# Recognising a Valine-Rich Strand: A Minibinder on a Bacterial Host Attachment Protein

The most distinctive residue of this site is a valine in the middle of a very short strand. More valines lie just before it in the chain, so the surface is unusually greasy, yet acidic side chains and an arginine stand close by. A binder here has to satisfy both characters at once.

The target is a host attachment protein from a bacterium; the sequence shown may be only one domain of it. The binder is a 78-residue minibinder. The structures are modelled, and each change in binding reflects how a structure prediction model rates that variant's interface; nothing here is measured.

Target sequence: MDKKVGVWLDHEKAFLVAIDGKKETRTMFPSDVENKTKSHGGYKYPGVAGGFEIVSEQKIERKRREHLKSWYRELIAELGKADRIFLLGPGSAKTEFLHEIENNRDLADKVVAVEPAEGKMTENQIAAAVKTFFGNSKAGEAVPQYRKAPGT

Starting binder sequence: MDRLDRLLREGVELMRRGRFRDREERREFVRRFLRERGIEVDDDLEEYIRRLMDRFEEPAIIFFFLKQFLRRRARRRQ

Computed backbone of the complex, before any changes:
């Protein structure tokens, strides 16, 4: 069986569309990064010299990145035994996720394309995009050929 | 693997910092980067780089697919 998985993601959620034969499954995974990082919002505390030290934006951003990395690893576990993976989405989440996928060599070989997408897509629009990608003969053209063609 | 991963990660960073007049200079940077690091750029890889960089702008995506191509080429040559 050839299990195909499309992953639409931004920094707030991932929507997985798994196609296994005629069976289609759709699952949404929130990152919760905004709620968790805002819940640990900074406040002032006394400094060594008797002043106040403001919690730096660098510390908040580092915690945000750590939460996102953990979430990407959870998404990787949810990809399971996919045979082909299509990533799409707005902004940098897809390339950050791709970077985490590279740590899993078996899955890295299964990524066939990474495309930009609109930030506001409905679940039906995402599922349609994934089905169009995997049903289109151009999907084979988007995946670079690994075999040498005669005479080229 | 570890060596190829490090080399291509370096390529991503250099391409992000680089300034290129046009698309051909950008593609030539990639070809030169690979050659300077002992990676053969045969006709198949040259064509693949062209198609890949016509399709994708983001260095991380470009070098991701380059890595997969090179790993598969190495397996075929064994």

## The site and the starting template

The valine is the target's Val114. With target residues Val111, Val112 and Ala113 it forms the greasy centre of the site. Around it lie the target's acidic Glu102, Asp109 and Glu115, its basic Arg105, and a loop running from Gly140 through Pro144 to Tyr146.

The starting binder uses two helices. On its helix 4, Phe65 covers the valines and Phe64 reaches Leu98, Glu102, Ala108 and Val111 of the target. Binder residues Lys67 and Arg55 form salt bridges with the target's Glu102 and Glu115. This is the first template, and every variant is compared with the template current at that point.

## The loop facing Val114

The variant F56Y is predicted to improve binding by a large margin, and it becomes the new template. Position 56 lies in the binder loop before helix 4. The original phenylalanine makes only slight contact with the target's Val114 and Glu115, whereas the tyrosine side chain hydrogen-bonds to the backbone of Val114. A likely reason is that tyrosine keeps the aromatic ring and adds a polar group that can use this backbone.

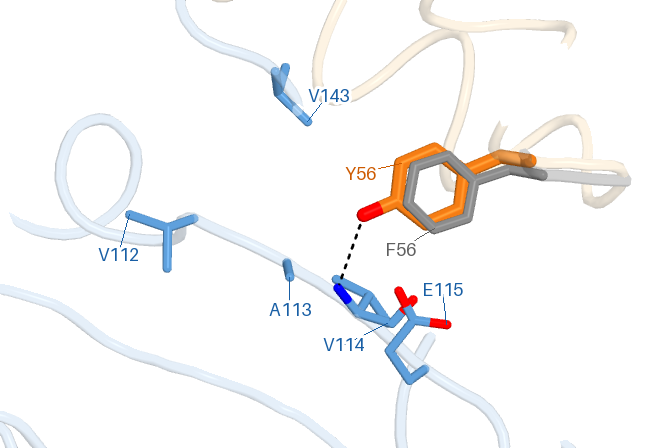
F56Y in the binder loop, with the old side chain in gray, the new one in orange and the target's Val112, Ala113, Val114, Glu115 and Val143 in blue. Each close-up shows one of several predicted models, with close polar atoms joined by dashes; the description keeps to bonds found in a majority of the models.

## Helix 4 across Arg105 and Leu98

R71I is predicted to impair binding greatly, so the template stays as it is. Binder Arg71 sits on helix 4 and packs along the target's Arg105, despite the two like charges. Isoleucine removes that clash of charge but makes only slight contact with Arg105. The loss probably reflects the shorter side chain, which gives up most of the packing.

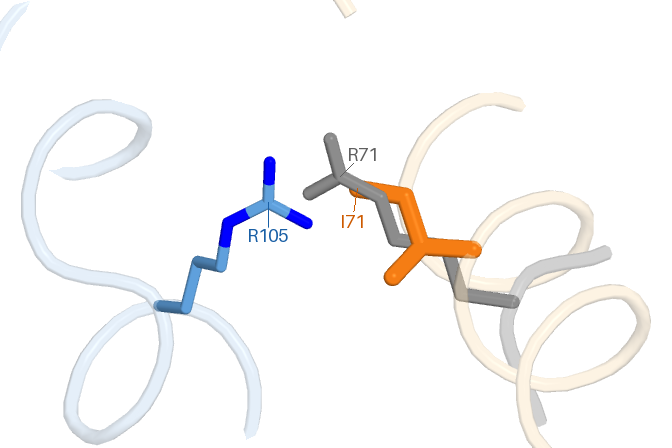
R71I on binder helix 4, beside the target's Arg105.

A few residues earlier on the same helix, the mutation F64L is also predicted to weaken binding severely, and it is not kept. In the template, Phe64 packs against the target's Leu98, Glu102, Ala108 and Val111. The model does not place the leucine with confidence. Leucine is greasy too, so the missing feature may be the broad aromatic ring.

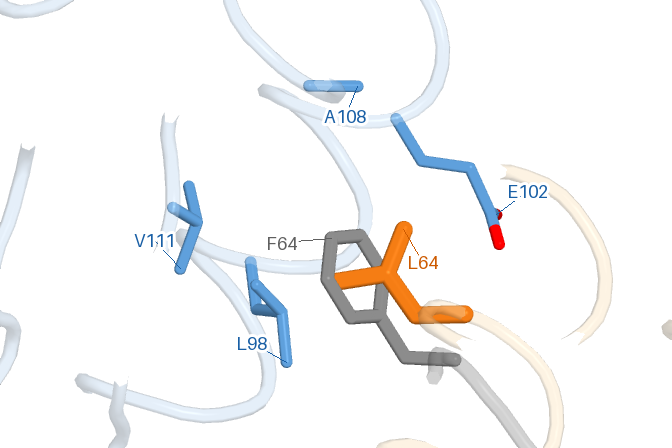
F64L on binder helix 4, with the target's Leu98, Glu102, Ala108 and Val111.

## Helix 3 beside Val143, and back to helix 4

With L52K, predicted binding falls sharply, and the template is unchanged. Leu52 lies on binder helix 3 and makes slight contact with the target's Val143. The lysine has no reliable modelled position. A charged side chain is presumably a poor partner for a valine, although the target's Glu141 is nearby.

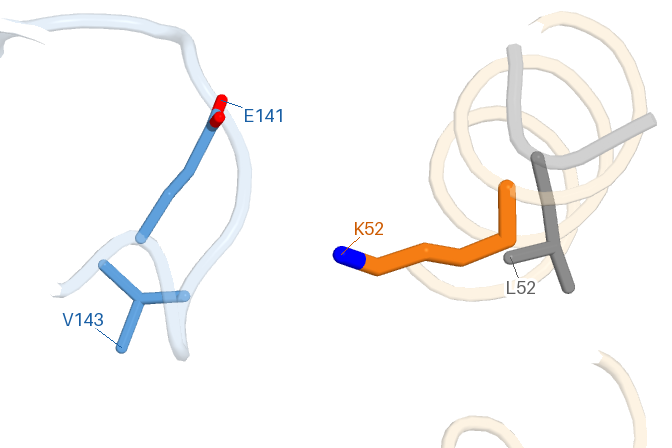
L52K on binder helix 3, near the target's Glu141 and Val143.

I61P+Q68M is predicted to impair binding by a large margin; the template is retained. Both positions are on helix 4. Ile61 packs on the target's Thr95 and Val114, and Gln68 on its Ala108; neither replacement is positioned confidently. Proline commonly disrupts helices, which may contribute, but this variant cannot divide the loss between its two mutations.

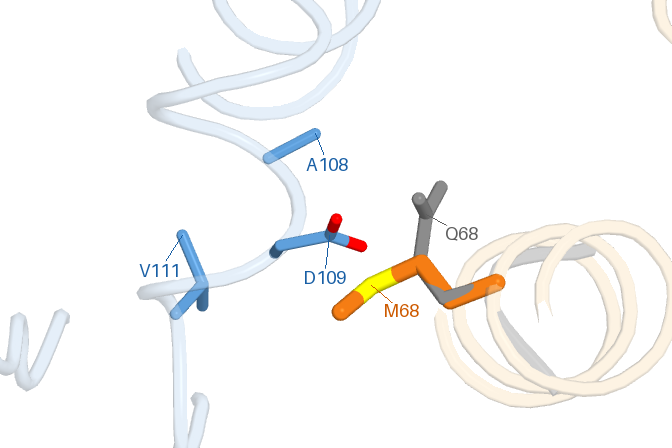
Q68M, from the variant I61P+Q68M, laid onto the earlier pose near the target's Ala108, Asp109 and Val111.

Phe64 is changed again in F64M, and the prediction is again a large loss, leaving the template in place. The phenylalanine's contacts with the target's Leu98, Glu102, Ala108 and Val111 are replaced by a methionine whose placement is uncertain. Methionine is greasy and flexible but not aromatic, so this result fits the same inference as leucine: the ring itself seems to matter.

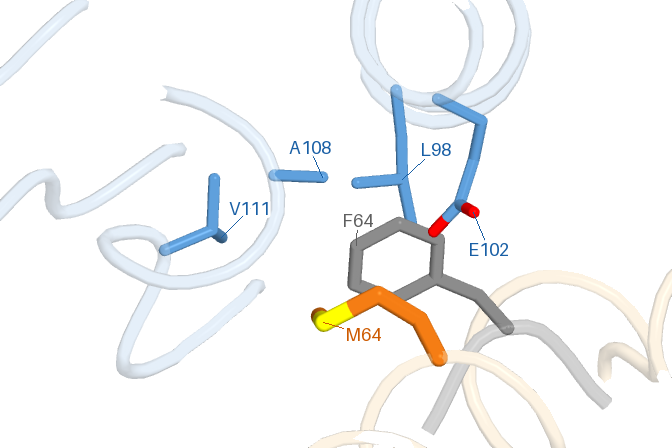
F64M on binder helix 4, with the target's Leu98, Glu102, Ala108 and Val111.

## A loop away from the interface

G18R leaves predicted binding about the same, and the template is not replaced. Gly18 sits in a binder loop with no steady contact to the target, and the arginine finds none either. With nothing lost or gained at the interface, a flat result is what one would expect.

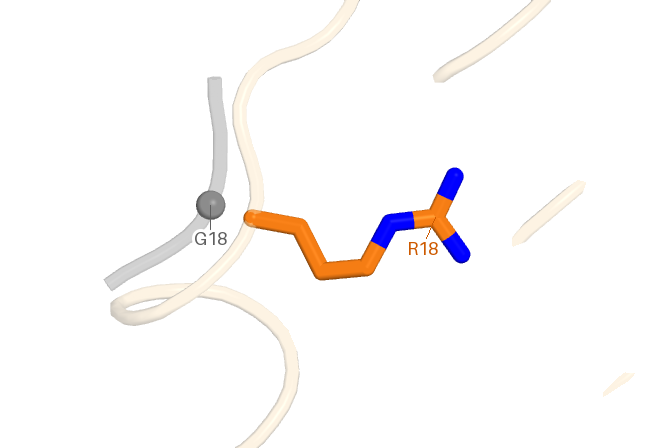
G18R in a binder loop, with no target residue close enough to be drawn.

## The paired phenylalanines and their neighbours

F64L+F65R is predicted to weaken binding greatly, and the template stands. Phe64 has the contacts already described, while its neighbour Phe65 packs on the target's Val111, Val112, Val114 and Val143. Neither new side chain is modelled with confidence. Arginine's charge probably suits the valines badly, but F64L is costly by itself, so the share due to F65R is unknown.

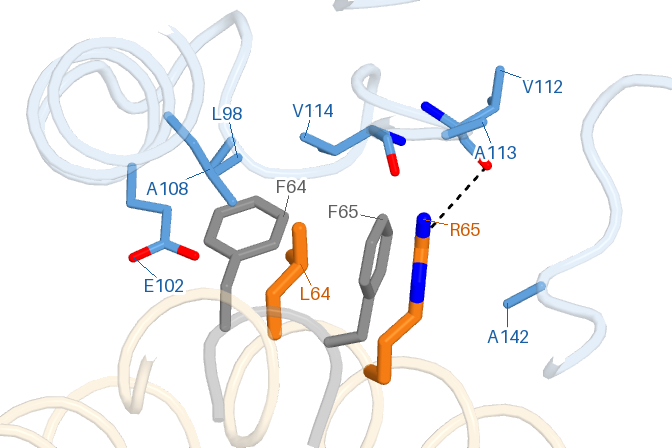
F64L+F65R on binder helix 4, with the target's Leu98, Glu102, Ala108, Val112, Ala113, Val114 and Ala142.

The next variant, R71E, is predicted to impair binding severely, and the template remains. Here the binder's helix 4 offers the target's Arg105 an opposite charge in place of a like one, yet the model finds no dependable position for the glutamate. As with isoleucine, the shorter side chain may be unable to replace arginine's packing; charge matching alone evidently does not rescue the prediction.

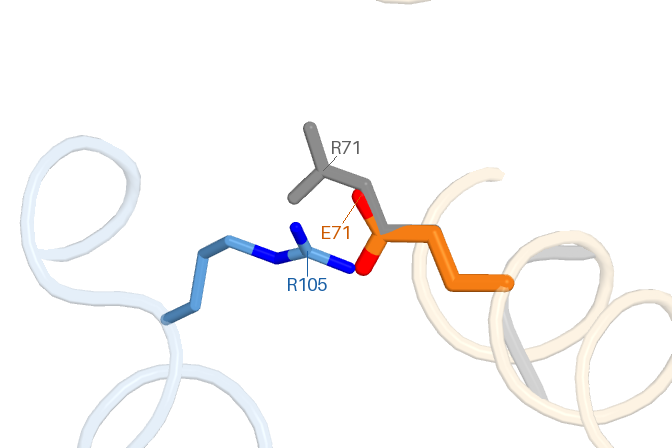
R71E laid onto the earlier pose, beside the target's Arg105.

## Pro144 and Thr95 at the margins

R51I+E58M brings a large predicted loss of binding, so neither mutation is carried forward. Arg51, on binder helix 3, makes slight contact with the target's Pro144 and Gln145; isoleucine packs on Pro144. Glu58, in the loop before helix 4, lightly contacts the target's Thr95; methionine packs on it. Both positions gain greasy contact, so the local contacts do not explain the result, and the two effects cannot be separated.

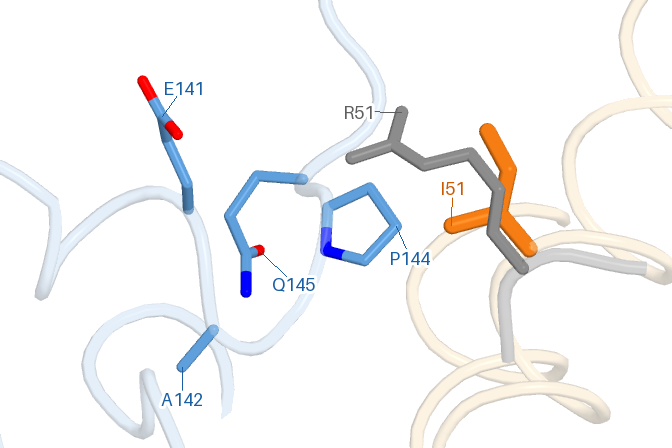
R51I, from the variant R51I+E58M, with the target's Glu141, Ala142, Pro144 and Gln145.

## Gln68 over Ala108

Q68E, tested alone, is predicted to impair binding greatly, and the template is kept. In the template, this helix 4 glutamine packs on the target's Ala108. The glutamate has no confident placement. The target's acidic Asp109 is close, so repulsion between like charges is a plausible cause.

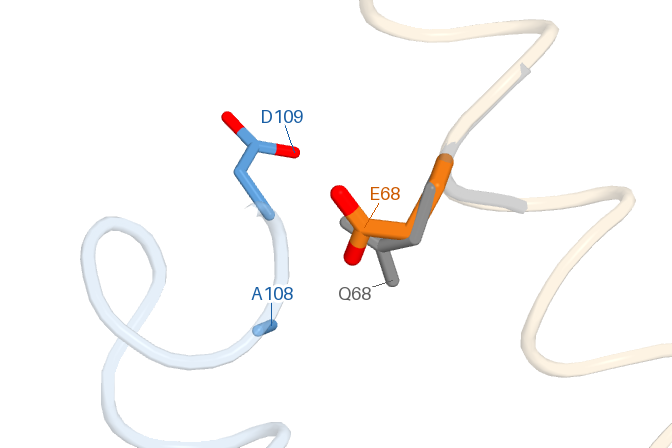
Q68E laid onto the earlier pose, with the target's Ala108 and Asp109.

## Tyr48 and Phe65 around Val143

For Y48F+F65H, the prediction is a severe loss, and the template does not change. Tyr48 on binder helix 3 packs on the target's Val143, which Phe65 on helix 4 also touches while covering Val111, Val112 and Val114. The model is unsure of both replacements. Histidine is more polar than phenylalanine and may suit the valines less well, but the contribution of Y48F is not isolated.

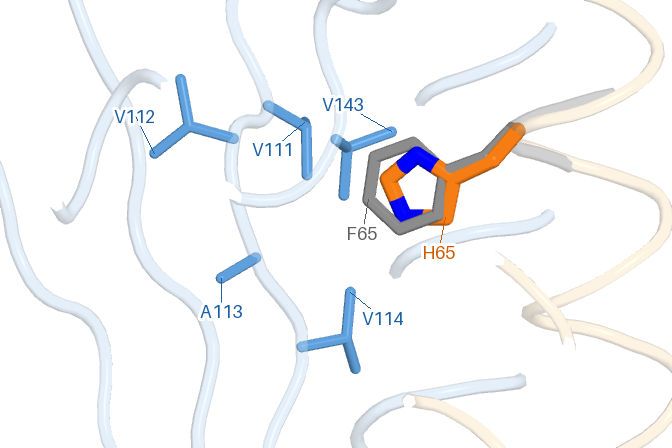
F65H, from the variant Y48F+F65H, laid onto the earlier pose with the target's Val111, Val112, Ala113, Val114 and Val143.

R51V+Y56W is likewise predicted to weaken binding by a large margin, and it is set aside. On helix 3, valine packs on the target's Pro144, where Arg51 had only slight contact. In the loop, tryptophan keeps the side-chain hydrogen bond to the backbone of Val114 and adds packing on Val143. These contacts look at least as rich as before, so they do not account for the loss, nor do they show which mutation causes it.

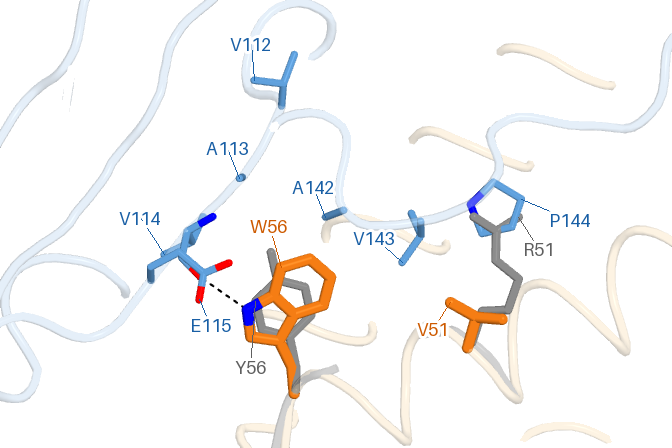
R51V+Y56W, with the target's Val112, Ala113, Val114, Glu115, Ala142, Val143 and Pro144.

Y48V+Q68T is predicted to improve binding by a large margin and becomes the new template. On helix 3, Tyr48 packs on the target's Val143, while Val48 makes only slight contact with Pro144. On helix 4, residue 68 exchanges its packing on Ala108 for packing on Val143. Elsewhere in the binder, Leu52 now packs on the target's Ala142, Phe69 packs on Val143, and the Arg55 side chain hydrogen-bonds to the backbone of Gly140; Ile61 loses its contact with Thr95. The two smaller side chains may let the binder settle better against this loop, but their separate effects are unknown.

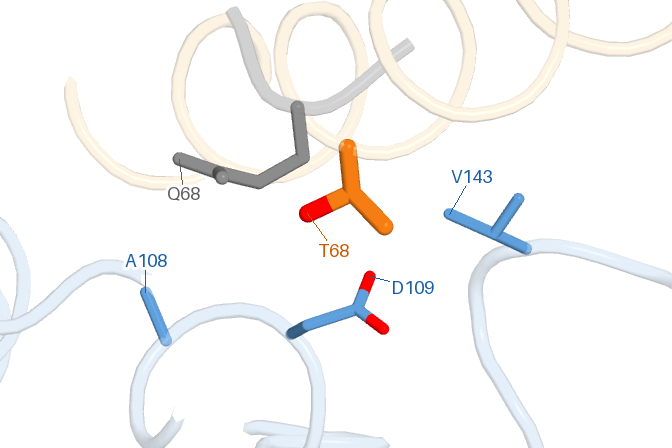
Q68T, from the variant Y48V+Q68T, with the target's Ala108, Asp109 and Val143.

## Phe65 on the valines, and the end of helix 4

Against this template, F65D is predicted to impair binding severely, so the phenylalanine stays. Phe65 now packs on the target's Val111, Val112, Ala113, Val114, Ala142 and Val143. The aspartate cannot be placed with confidence. A small, charged side chain is probably a poor substitute for a large aromatic one on so greasy a surface.

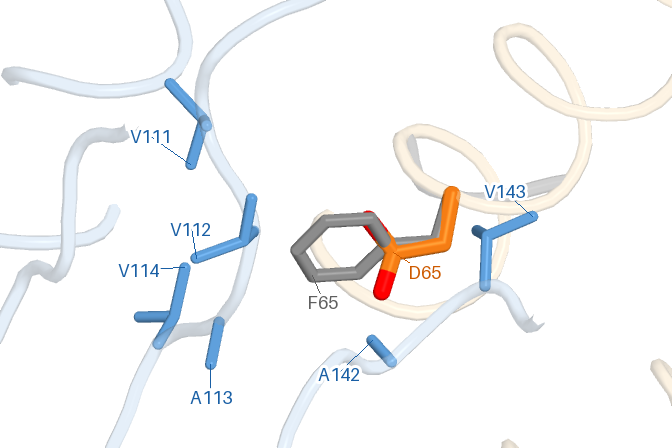
F65D laid onto the earlier pose, with the target's Val111, Val112, Ala113, Val114, Ala142 and Val143.

R76M is predicted to leave binding about the same, and the template keeps its arginine. Near the end of helix 4, Arg76 both packs on the target's Tyr146 and hydrogen-bonds to it. Methionine gives up the hydrogen bond but still packs there, which may be enough to hold the prediction level.

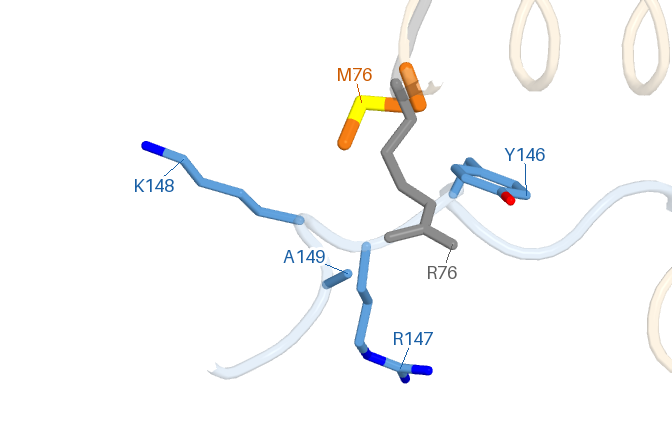
R76M near the end of binder helix 4, with the target's Tyr146, Arg147, Lys148 and Ala149.

## The final complex

The best design overall is the template carrying F56Y, Y48V and Q68T. It is predicted to bind far better than the starting design, and its modelled interface is confident.

Final binder sequence: MDRLDRLLREGVELMRRGRFRDREERREFVRRFLRERGIEVDDDLEEVIRRLMDRYEEPAIIFFFLKTFLRRRARRRQ

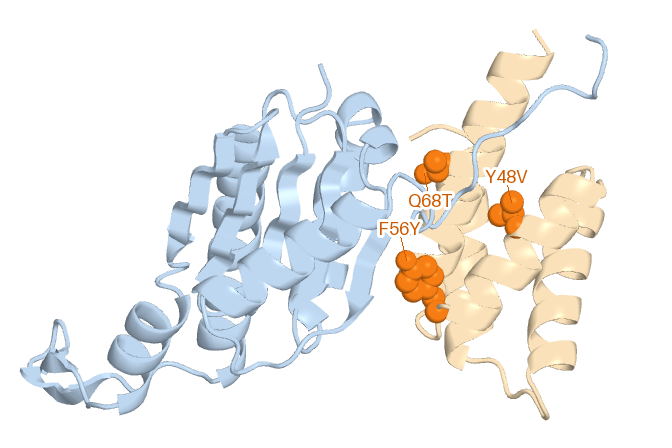
The whole final complex, with the target in pale blue, the binder in pale orange and the side chains that differ from the start shown as orange spheres.

## What this target wants from a binder

The predictions favor a large aromatic side chain over the target's valines. Phe65 fills that role, and aspartate alone is very costly there; arginine and histidine also appear in losing variants, though with other mutations. At position 64, phenylalanine is favored over both leucine and methionine, so greasiness alone does not seem sufficient beside Leu98 and Ala108.

In the loop facing Val114, tyrosine at position 56 is favored over phenylalanine, consistent with its hydrogen bond to the target's backbone. Tryptophan has been tried only alongside R51V, so its own effect remains open.

Around the target's Arg105, the predictions favor keeping the long Arg71, since neither isoleucine nor glutamate replaces it. The final model also places binder Asp2 in a salt bridge with Arg105, Lys67 with Glu102, Arg55 with Glu115, and Arg72 and Arg75 with Asp109. These pairings suit the target's charges, but no variant tests them.

Beside the 140–144 loop, Leu52 is favored over lysine, and the pair Val48 and Thr68 is favored over Tyr48 and Gln68, without showing which member matters more. Glutamate at 68 is best avoided. Position 76 appears tolerant of methionine, and position 18, away from the interface, tolerant of arginine. Finally, added contact is not a reliable guide by itself: both variants that put a greasy residue at position 51 gain packing on Pro144 and are still predicted to bind far worse, though each carries a second mutation.